The target is a bacterial OmpA family protein: MKKVNTSAKNIFFVTGSAKLQPKSFKALNEVAAILKEDANLKLDIEGHTDNTGTDKINVPLSQNRAKSVFDYLVNKGGIDAGRLSSEGYGSSKPVADNKTAKGRGLNRRVEMKLKYY

The starting antibody Fv, with VH and VL each numbered sequentially, is: VH: QVQLQQPGAELVKPGASVKVSCKASGYDIDQIQNYWVKQRPGQGLEWIGRINGYTGEVNYNQKFKGKATLTVDKSSSTAYMQLSSLTSEDSAVYYCAIVIYSSGRMRTYWGQGTSVTVSS VL: DIVMTQSQKFMSTSVGDRVSVTCKASQNIRHFLAWYQQKPGQSPKALIYSASNRASGVPDRFTGSGSGTDFTLTISNVQSEDLAEYFCQQQLPLPYTFGAGTKLELK

A model of the two together, with the target as the first chain:
């Protein structure tokens, strides 16, 4: 849990898009390595936005961002798809104050949660 | 749009080697996994192994270690399987396949198969 | 190696019927099971991955279910193009072994 959440802080997307920026790849490759070391782990991938825009925009965007991480871990990471899930929560689960630019930046994130079966 | 092209047939002598090609068009081979499957008449399907075109990692079915060698050539977008020390047990149809996930959904593409016949 | 058993080699059906193809693993494979379709003279096509997820382009009438050791592929409202051979494959430990197949035939 703790190791993967630390790596998730380094996942970046093109603004307004689900396209991963290349600077995200090191962190994603580290997550793939953790999953390869222990076949009993599964990974829940959660997409989140700040509160700018509506749920009609933010929920699909957060879902598509989670799916982009999913696709990367399978296609390039070599992780079996059955070990992964992806969900988008839009702005419904803030971790910081949406009234500040810093807080909104912290809310725009992908969380990756390790679990055992 | 994405296609995998394999040679249709290879006739080879016992003890020799054969290198079966699988040319991908419409996709970059270094961004995907390539899989190889053996099918003998009436015998069903056997998974040979996979090669990750991005990392170079290869995973073999232990039964095929020493028999099969998987490689990719990024410049020609071609995956290869070499079968060595051929016997009649190696006579089969060999498929290459790729699996691509996009928007969290699986899409698969298969070659038409290469019929390898080992005869004296 | 994990043995995958498809006890039904042949199943007879009619267009419009609902059929179920079964697959049993020799040990717990959780949800790491795929289903493939193969028509005569053609290469295999993936239908289901992770026991219940349809591959892209696979009609809704194909559903996968089960976990652990017992798995089922259900085809509702069978169409003539569904007459094929169906294989399960486990994808947990290497090597990823296949069942022997079940041929779906027209009555």
């Amino acid at each position: 849990m703790k190791k993967v959440n630390t790596s998730a802080k380094n996942i970046f997307f093109v603004t307004g898009s689900a396209k991963l920026q290349p600077k995200s790849f090191k962190a994603l490759n580290e997550v793939a390595a953790i999953l390869k070391e222990d076949a009993n782990l599964k990974l829940d991938i959660e997409g989140h936005t700040d509160n700018t825009g509506t749920d009609k925009i933010n929920v699909p965007l957060s879902q598509n961002r989670a799916k982009s991480v999913f696709d990367y871990l399978v296609n390039k990471g070599g992780i079996d798809a059955g070990r992964l899930s992806s969900e988008g929560y839009g702005s419904s689960k803030p971790v910081a104050d949406n009234k500040t630019a810093k807080g909104r930046g912290l809310n725009r994130r992908v969380e990756m949660k390790l679990k055992y079966y | 749009q994405v296609q995998l092209q394999q040679p249709g047939a290879e006739l080879v002598k016992p003890g020799a080697s054969v290198k079966v090609s699988c040319k991908a068009s419409g996709y970059d081979i270094d961004q995907i996994q390539n899989y190889w499957v053996k099918q003998r008449p009436g015998q069903g399907l056997e998974w040979i192994g996979r090669i990750n075109g991005y990392t170079g990692e290869v995973n073999y079915n232990q039964k095929f270690k020493g028999k099969a060698t998987l490689t990719v050539d990024k410049s020609s977008s071609t995956a290869y399987m070499q079968l060595s020390s051929l016997t009649s047990e190696d006579s089969a149809v060999y498929y290459c396949a790729i699996v691509i996930y996009s928007s969290g959904r699986m899409r698969t593409y298969w070659g038409q198969g290469t019929s390898v016949t080992v005869s004296s | 190696d994990i043995v995958m058993t498809q006890s039904q080699k042949f199943m007879s059906t009619s267009v419009g019927d609902r059929v179920s193809v079964t697959c049993k693993a020799s040990q717990n494979i959780r949800h790491f099971l795929a289903w493939y379709q193969q028509k005569p003279g053609q290469s295999p096509k993936a239908l289901i991955y992770s026991a219940s997820n349809r591959a892209s382009g696979v009609p809704d009438r194909f559903t996968g279910s089960g976990s652990g050791t017992d798995f089922t592929l259900t085809i509702s409202n069978v169409q003539s193009e569904d007459l094929a051979e169906y294989f399960c494959q486990q994808q947990l430990p290497l090597p990823y072994t296949f069942g022997a197949g079940t041929k779906l035939e027209l009555k």

All structures and binding changes described here come from computational prediction, not laboratory measurement.

The first trial, VH Y54I + VL R30T, gives a large predicted loss against the starting design, which remains the baseline. VH I54 still lies against target K76, as the tyrosine did, but VL T30 gives up the arginine's contact with target Y117. Both replacements are smaller, so reduced coverage of the target is a plausible cause.

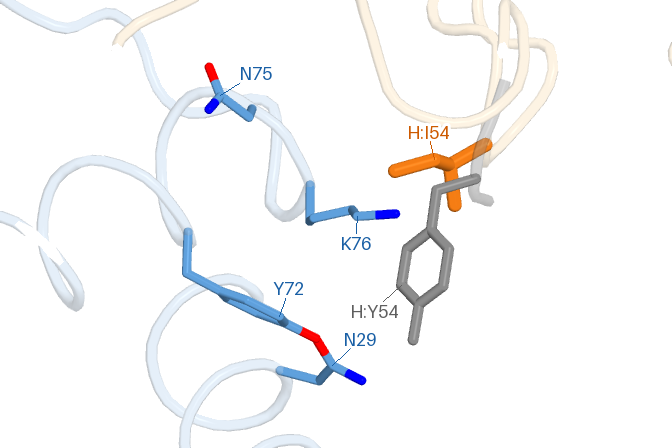
VH Y54I near target N29, Y72, N75 and K76, with the old side chain gray, the new one orange and the target blue. Only one of the repeated predictions is pictured each time, with dashes for its possible hydrogen bonds; the description keeps to bonds found in a majority of the models.

VH Q31D + VH Y101F leaves predicted binding about the same and is not kept. VH D31 turns the glutamine's packing on target K76 into a salt bridge, with no net benefit for the pair. VH F101 preserves the tyrosine's contacts with target F70, D71, V74 and A81 and its backbone hydrogen bond to N75, suggesting that the hydroxyl is dispensable.

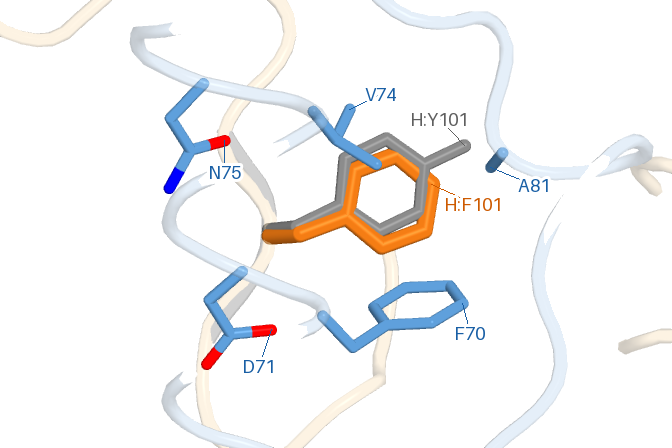
VH Y101F with target F70, D71, V74, N75 and A81.

VH Y54F + VL F32K is predicted to weaken binding sharply. VH F54 stays against target K76, while VL K32 keeps the phenylalanine's contact with target G82 but loses R83. A lysine near that arginine could be repelled, though the missing hydroxyl at VH 54 may also matter.

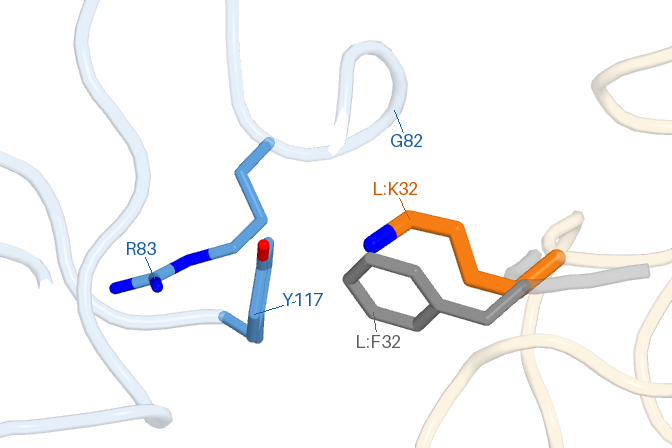
VL F32K with target G82, R83 and Y117.

VH Y101G + VH G104E is computed to be highly unfavorable, and the complex has no reliable predicted arrangement. In the baseline, VH Y101 covers the target patch around F70 and V74, and the VH G104 backbone hydrogen-bonds to target D71. Stripping away the ring probably removes an anchor, but this pair cannot show what the glutamate does.

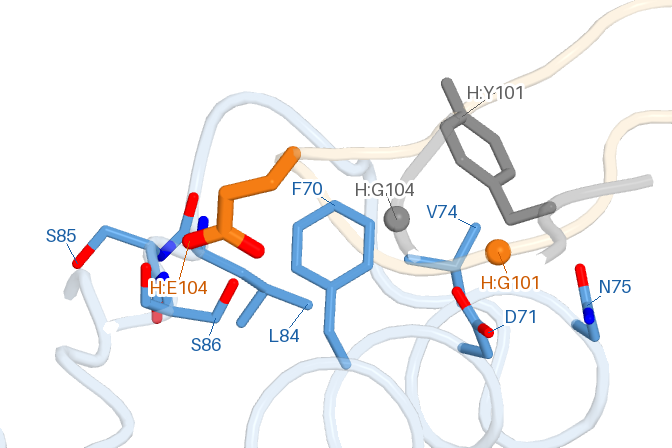
VH Y101G + VH G104E laid onto the earlier design's pose, near target F70, D71, V74, N75 and S86.

With VH Y54R + VH S102G, the modelled interaction gets much weaker, and the antibody cannot be placed with confidence. VH Y54 had rested on target K76, where an arginine would bring like charges together. VH S102 only grazed target D71, although glycine there might loosen CDR-H3.

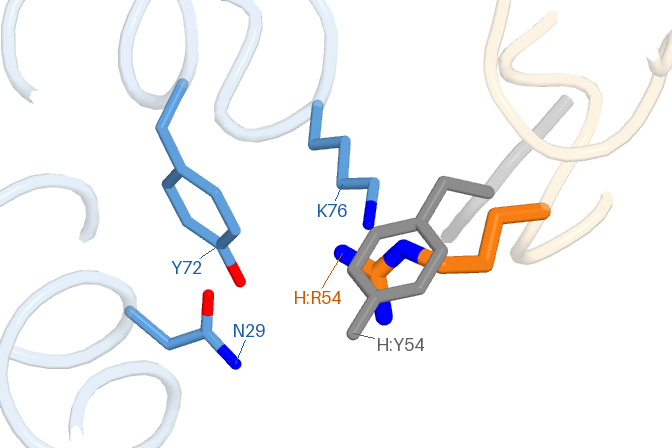
VH Y54R laid onto the earlier design's pose, near target N29, Y72 and K76.

VH Y101F + VL R30D is expected to reduce affinity. VH F101 again reproduces the tyrosine's contacts, whereas VL D30 trades packing on target Y117 for a faint touch on K42 and Y117. The short aspartate is the likelier cause, since it cannot lie along a ring as arginine can.

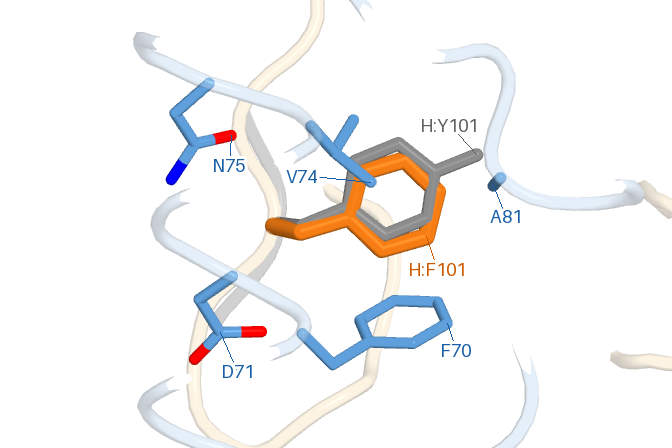
VH Y101F beside target F70, D71, V74, N75 and A81.

VH N52E + VL Y49F produces a large predicted loss. VH E52 gains a salt bridge to target K36 but loses the asparagine's hydrogen bond to the target K76 backbone. VH E57 already pairs with K36 in the baseline, so another acid may add little while crowding negative charge. VL 49, in the framework, has no consistent target contact with either residue.

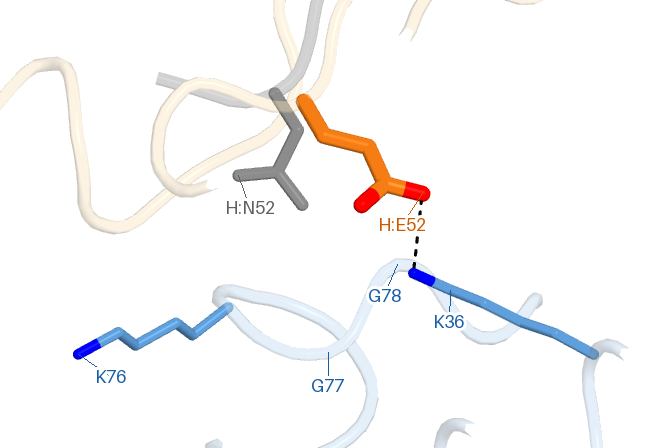
VH N52E with target K36, K76, G77 and G78.

VH S103G + VL L92F is predicted to strengthen binding and becomes the baseline. VH G103 keeps the backbone hydrogen bond to target D71, which needs no side chain. VL F92 reaches target A39 and R83, where the leucine made no lasting contact. An aromatic face suits alanine's methyl group and arginine's long side chain, so this packing may explain the gain, though glycine could also help the loop fit.

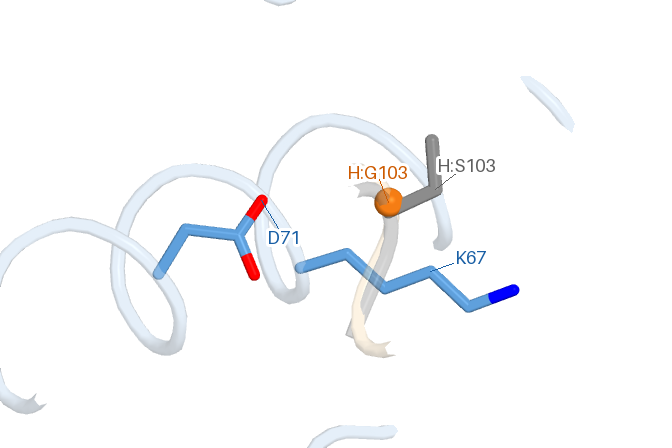
VH S103G with target K67 and D71.

For VH D30T + VH I100V, the computed effect is neutral, and the baseline stands. VH 30 stays clear of the target, and VH 100 only brushes target N75 as either isoleucine or valine. These peripheral positions appear to tolerate modest changes.

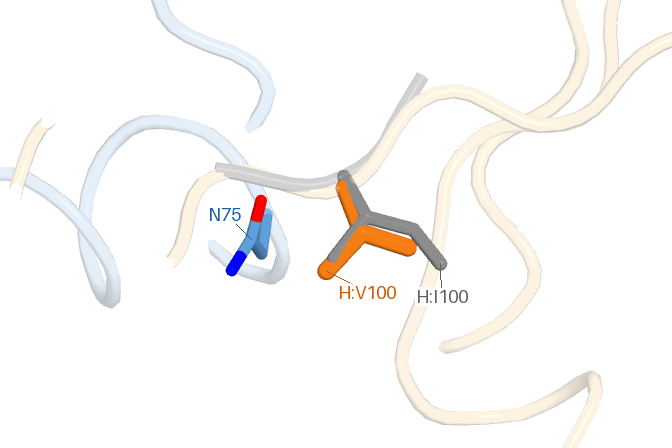
VH I100V next to target N75.

VH Q33H + VH G103N is expected to reduce affinity greatly. VH H33 skims target V74, N75 and G78 just as the glutamine did, and VH N103 retains the backbone hydrogen bond to target D71. The contacts do not explain the loss.

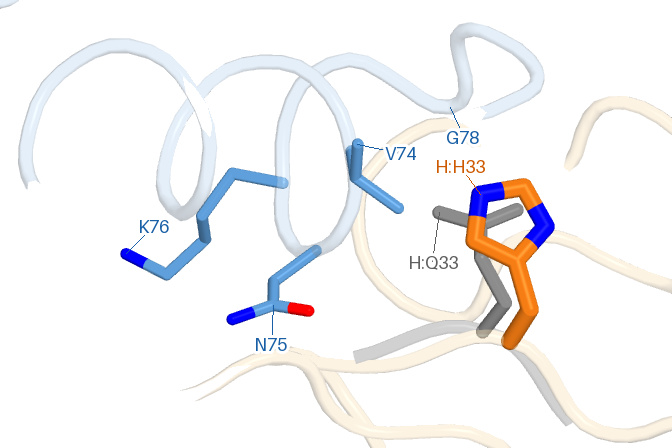
VH Q33H with target V74, N75, K76 and G78.

The modelled interaction gets far weaker with VH Y101N + VL R30P. VH N101 holds on to target D71, V74 and N75 but no longer reaches F70 or A81, and VL P30 keeps only a trace of the arginine's contact with target Y117. A small polar amide seems a poor substitute for a ring on this largely nonpolar patch, and the proline may add to the cost.

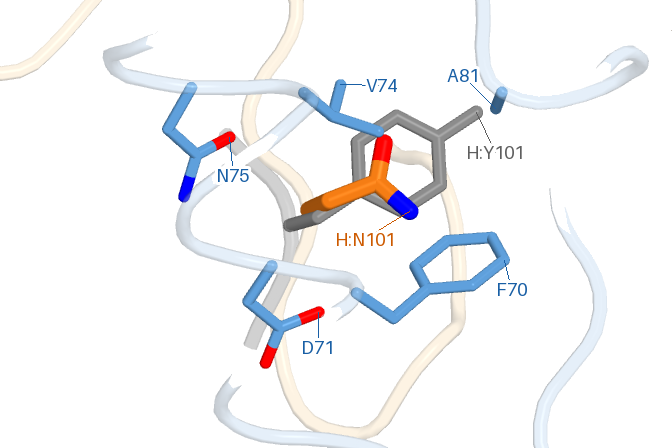
VH Y101N with target F70, D71, V74, N75 and A81.

VH I100Y + VH Y101I brings a large predicted loss, with no dependable model of the complex. The mutations move the ring from the well-packed VH 101 to VH 100, which had hardly met target N75. Isoleucine may be the wrong shape to span target F70, V74 and A81, or the tyrosine may not fit its new site.

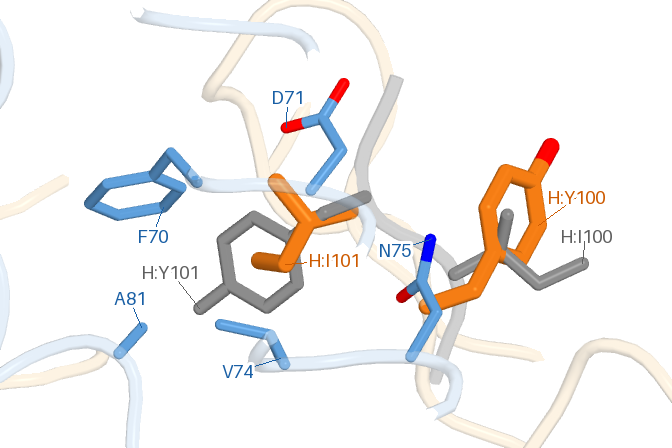
VH I100Y + VH Y101I near target F70, D71, V74, N75 and A81.

VH G104E + VL F32N yields a predicted gain and is carried forward as the baseline. VH E104 keeps the backbone hydrogen bond to target D71, and its side chain adds packing on K67 and F70 and a hydrogen bond to S86. The nearby lysine plausibly suits an acid, and the earlier loss with this glutamate now looks more attributable to VH Y101G.

VL N32 gives up the phenylalanine's packing on target G82, R83 and Y117, retaining only slight contact with G82. Elsewhere, VH Y54 gains a hydrogen bond to target Y72 and VL Y96 settles against target D80, so the smaller residue may let the antibody seat differently.

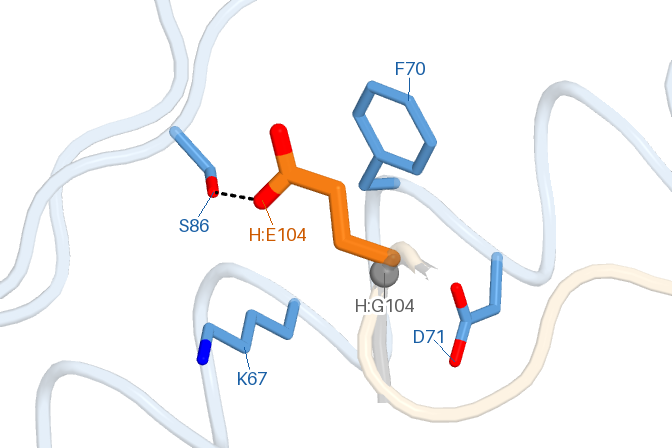
VH G104E with target K67, F70, D71 and S86.

VH T55N + VH S102I makes no appreciable difference to predicted binding and is not adopted. VH 55 remains at the fringe of target K36 and K76, and VH 102 at the fringe of target D71. VH Q33 gains a hydrogen bond to the target N75 backbone while VH Q31 loses its bond to target K76, changes that may cancel.

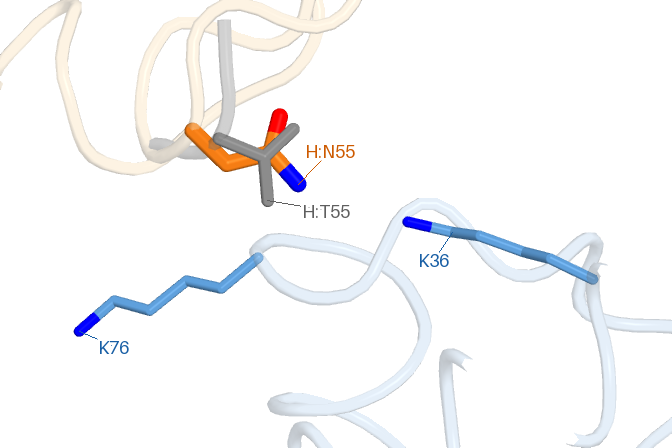
VH T55N near target K36 and K76.

VH Q31D + VL P93S is computed to be unfavorable. VH D31 replaces the glutamine's hydrogen bond and packing on target K76 with a salt bridge. VL 93 has no regular target contact before or after, but its neighbor VL F92 loses its packing on target D80 and R83. The proline may help hold CDR-L3 in a shape that presents that ring.

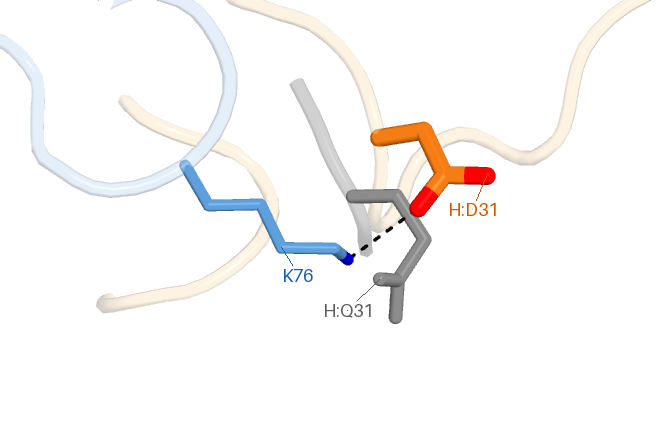
VH Q31D with target K76.

VH Q31D + VL N32F is predicted to weaken binding. The salt bridge from VH D31 to target K76 forms again, and the restored VL F32 presses on target G82, which the asparagine scarcely met. However, VH Y54 loses its hydrogen bond to target Y72 and VL Y96 its packing on target D80, undoing contacts that arrived with the current baseline.

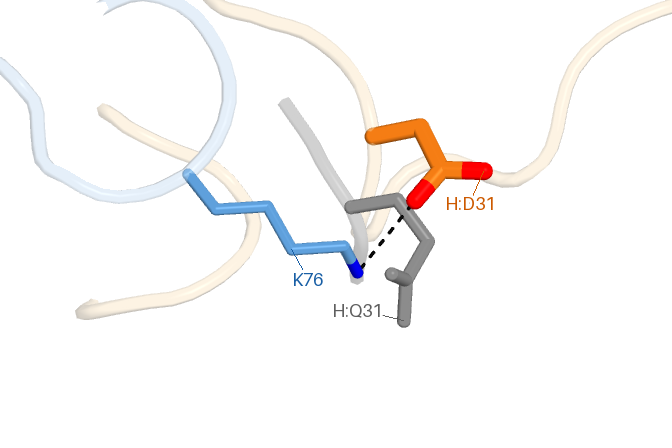
VH Q31D beside target K76.

With VL N32F + VL L94T, the modelled interaction gets weaker. VL F32 again packs on target G82, VL T94 makes a marginal new contact with target D80, and VH Q33 gains a hydrogen bond to the target N75 backbone. The same VH Y54 and VL Y96 contacts disappear as in the previous trial. That repetition suggests that a ring at VL 32 hinders seating in this background, although the reversion is never tested alone.

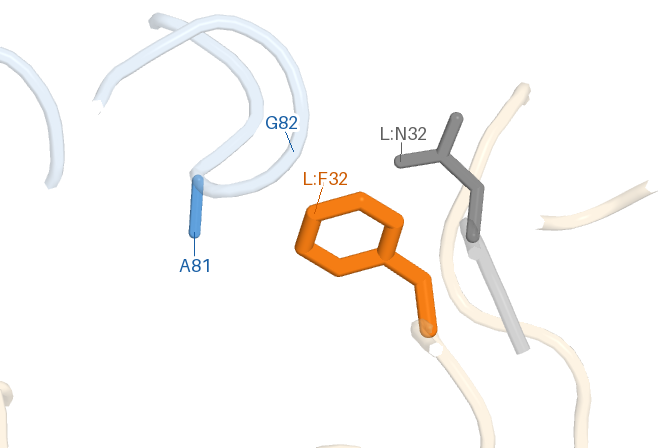
VL N32F with target A81 and G82.

The best design overall carries VH S103G + VH G104E + VL F32N + VL L92F. It has a confidently modelled interface and is predicted to bind more strongly than the start: VH: QVQLQQPGAELVKPGASVKVSCKASGYDIDQIQNYWVKQRPGQGLEWIGRINGYTGEVNYNQKFKGKATLTVDKSSSTAYMQLSSLTSEDSAVYYCAIVIYSGERMRTYWGQGTSVTVSS VL: DIVMTQSQKFMSTSVGDRVSVTCKASQNIRHNLAWYQQKPGQSPKALIYSASNRASGVPDRFTGSGSGTDFTLTISNVQSEDLAEYFCQQQFPLPYTFGAGTKLELK

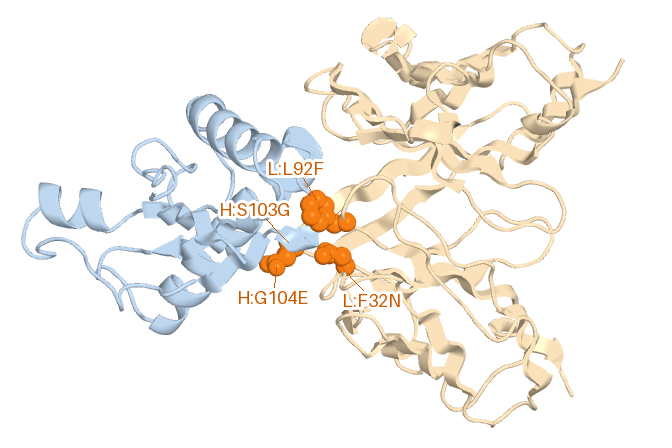
The whole final complex, with the target pale blue, the binder pale orange and the side chains that differ from the start as orange spheres.

The predictions favor a CDR-H3 with an aromatic ring at VH 101 over target F70, V74 and A81, and backbone hydrogen bonds to target D71 and N75. Glycine at VH 103 and glutamate at VH 104, reaching target K67 and S86, suit this arrangement. Around target K76, they favor glutamine at VH 31, asparagine at VH 52 and tyrosine at VH 54. Charge pairing comes from VH E57 with target K36 and VH R50 with target D80, neither of which is varied. On VL, the preferred design has a long arginine at 30 against target Y117, a small polar residue at 32, phenylalanine at 92 against target D80 and R83, proline at 93, and tyrosine at 96 hydrogen-bonded to target D80.

Because every trial pairs mutations, these single-position preferences are inferences. The predictions argue against removing the ring at VH 101, replacing VH Y54, shortening VL R30 or putting lysine at VL 32. They also discourage adding acids at VH 31 or VH 52 merely to pair with a target lysine, since those salt bridges form but never accompany a predicted gain.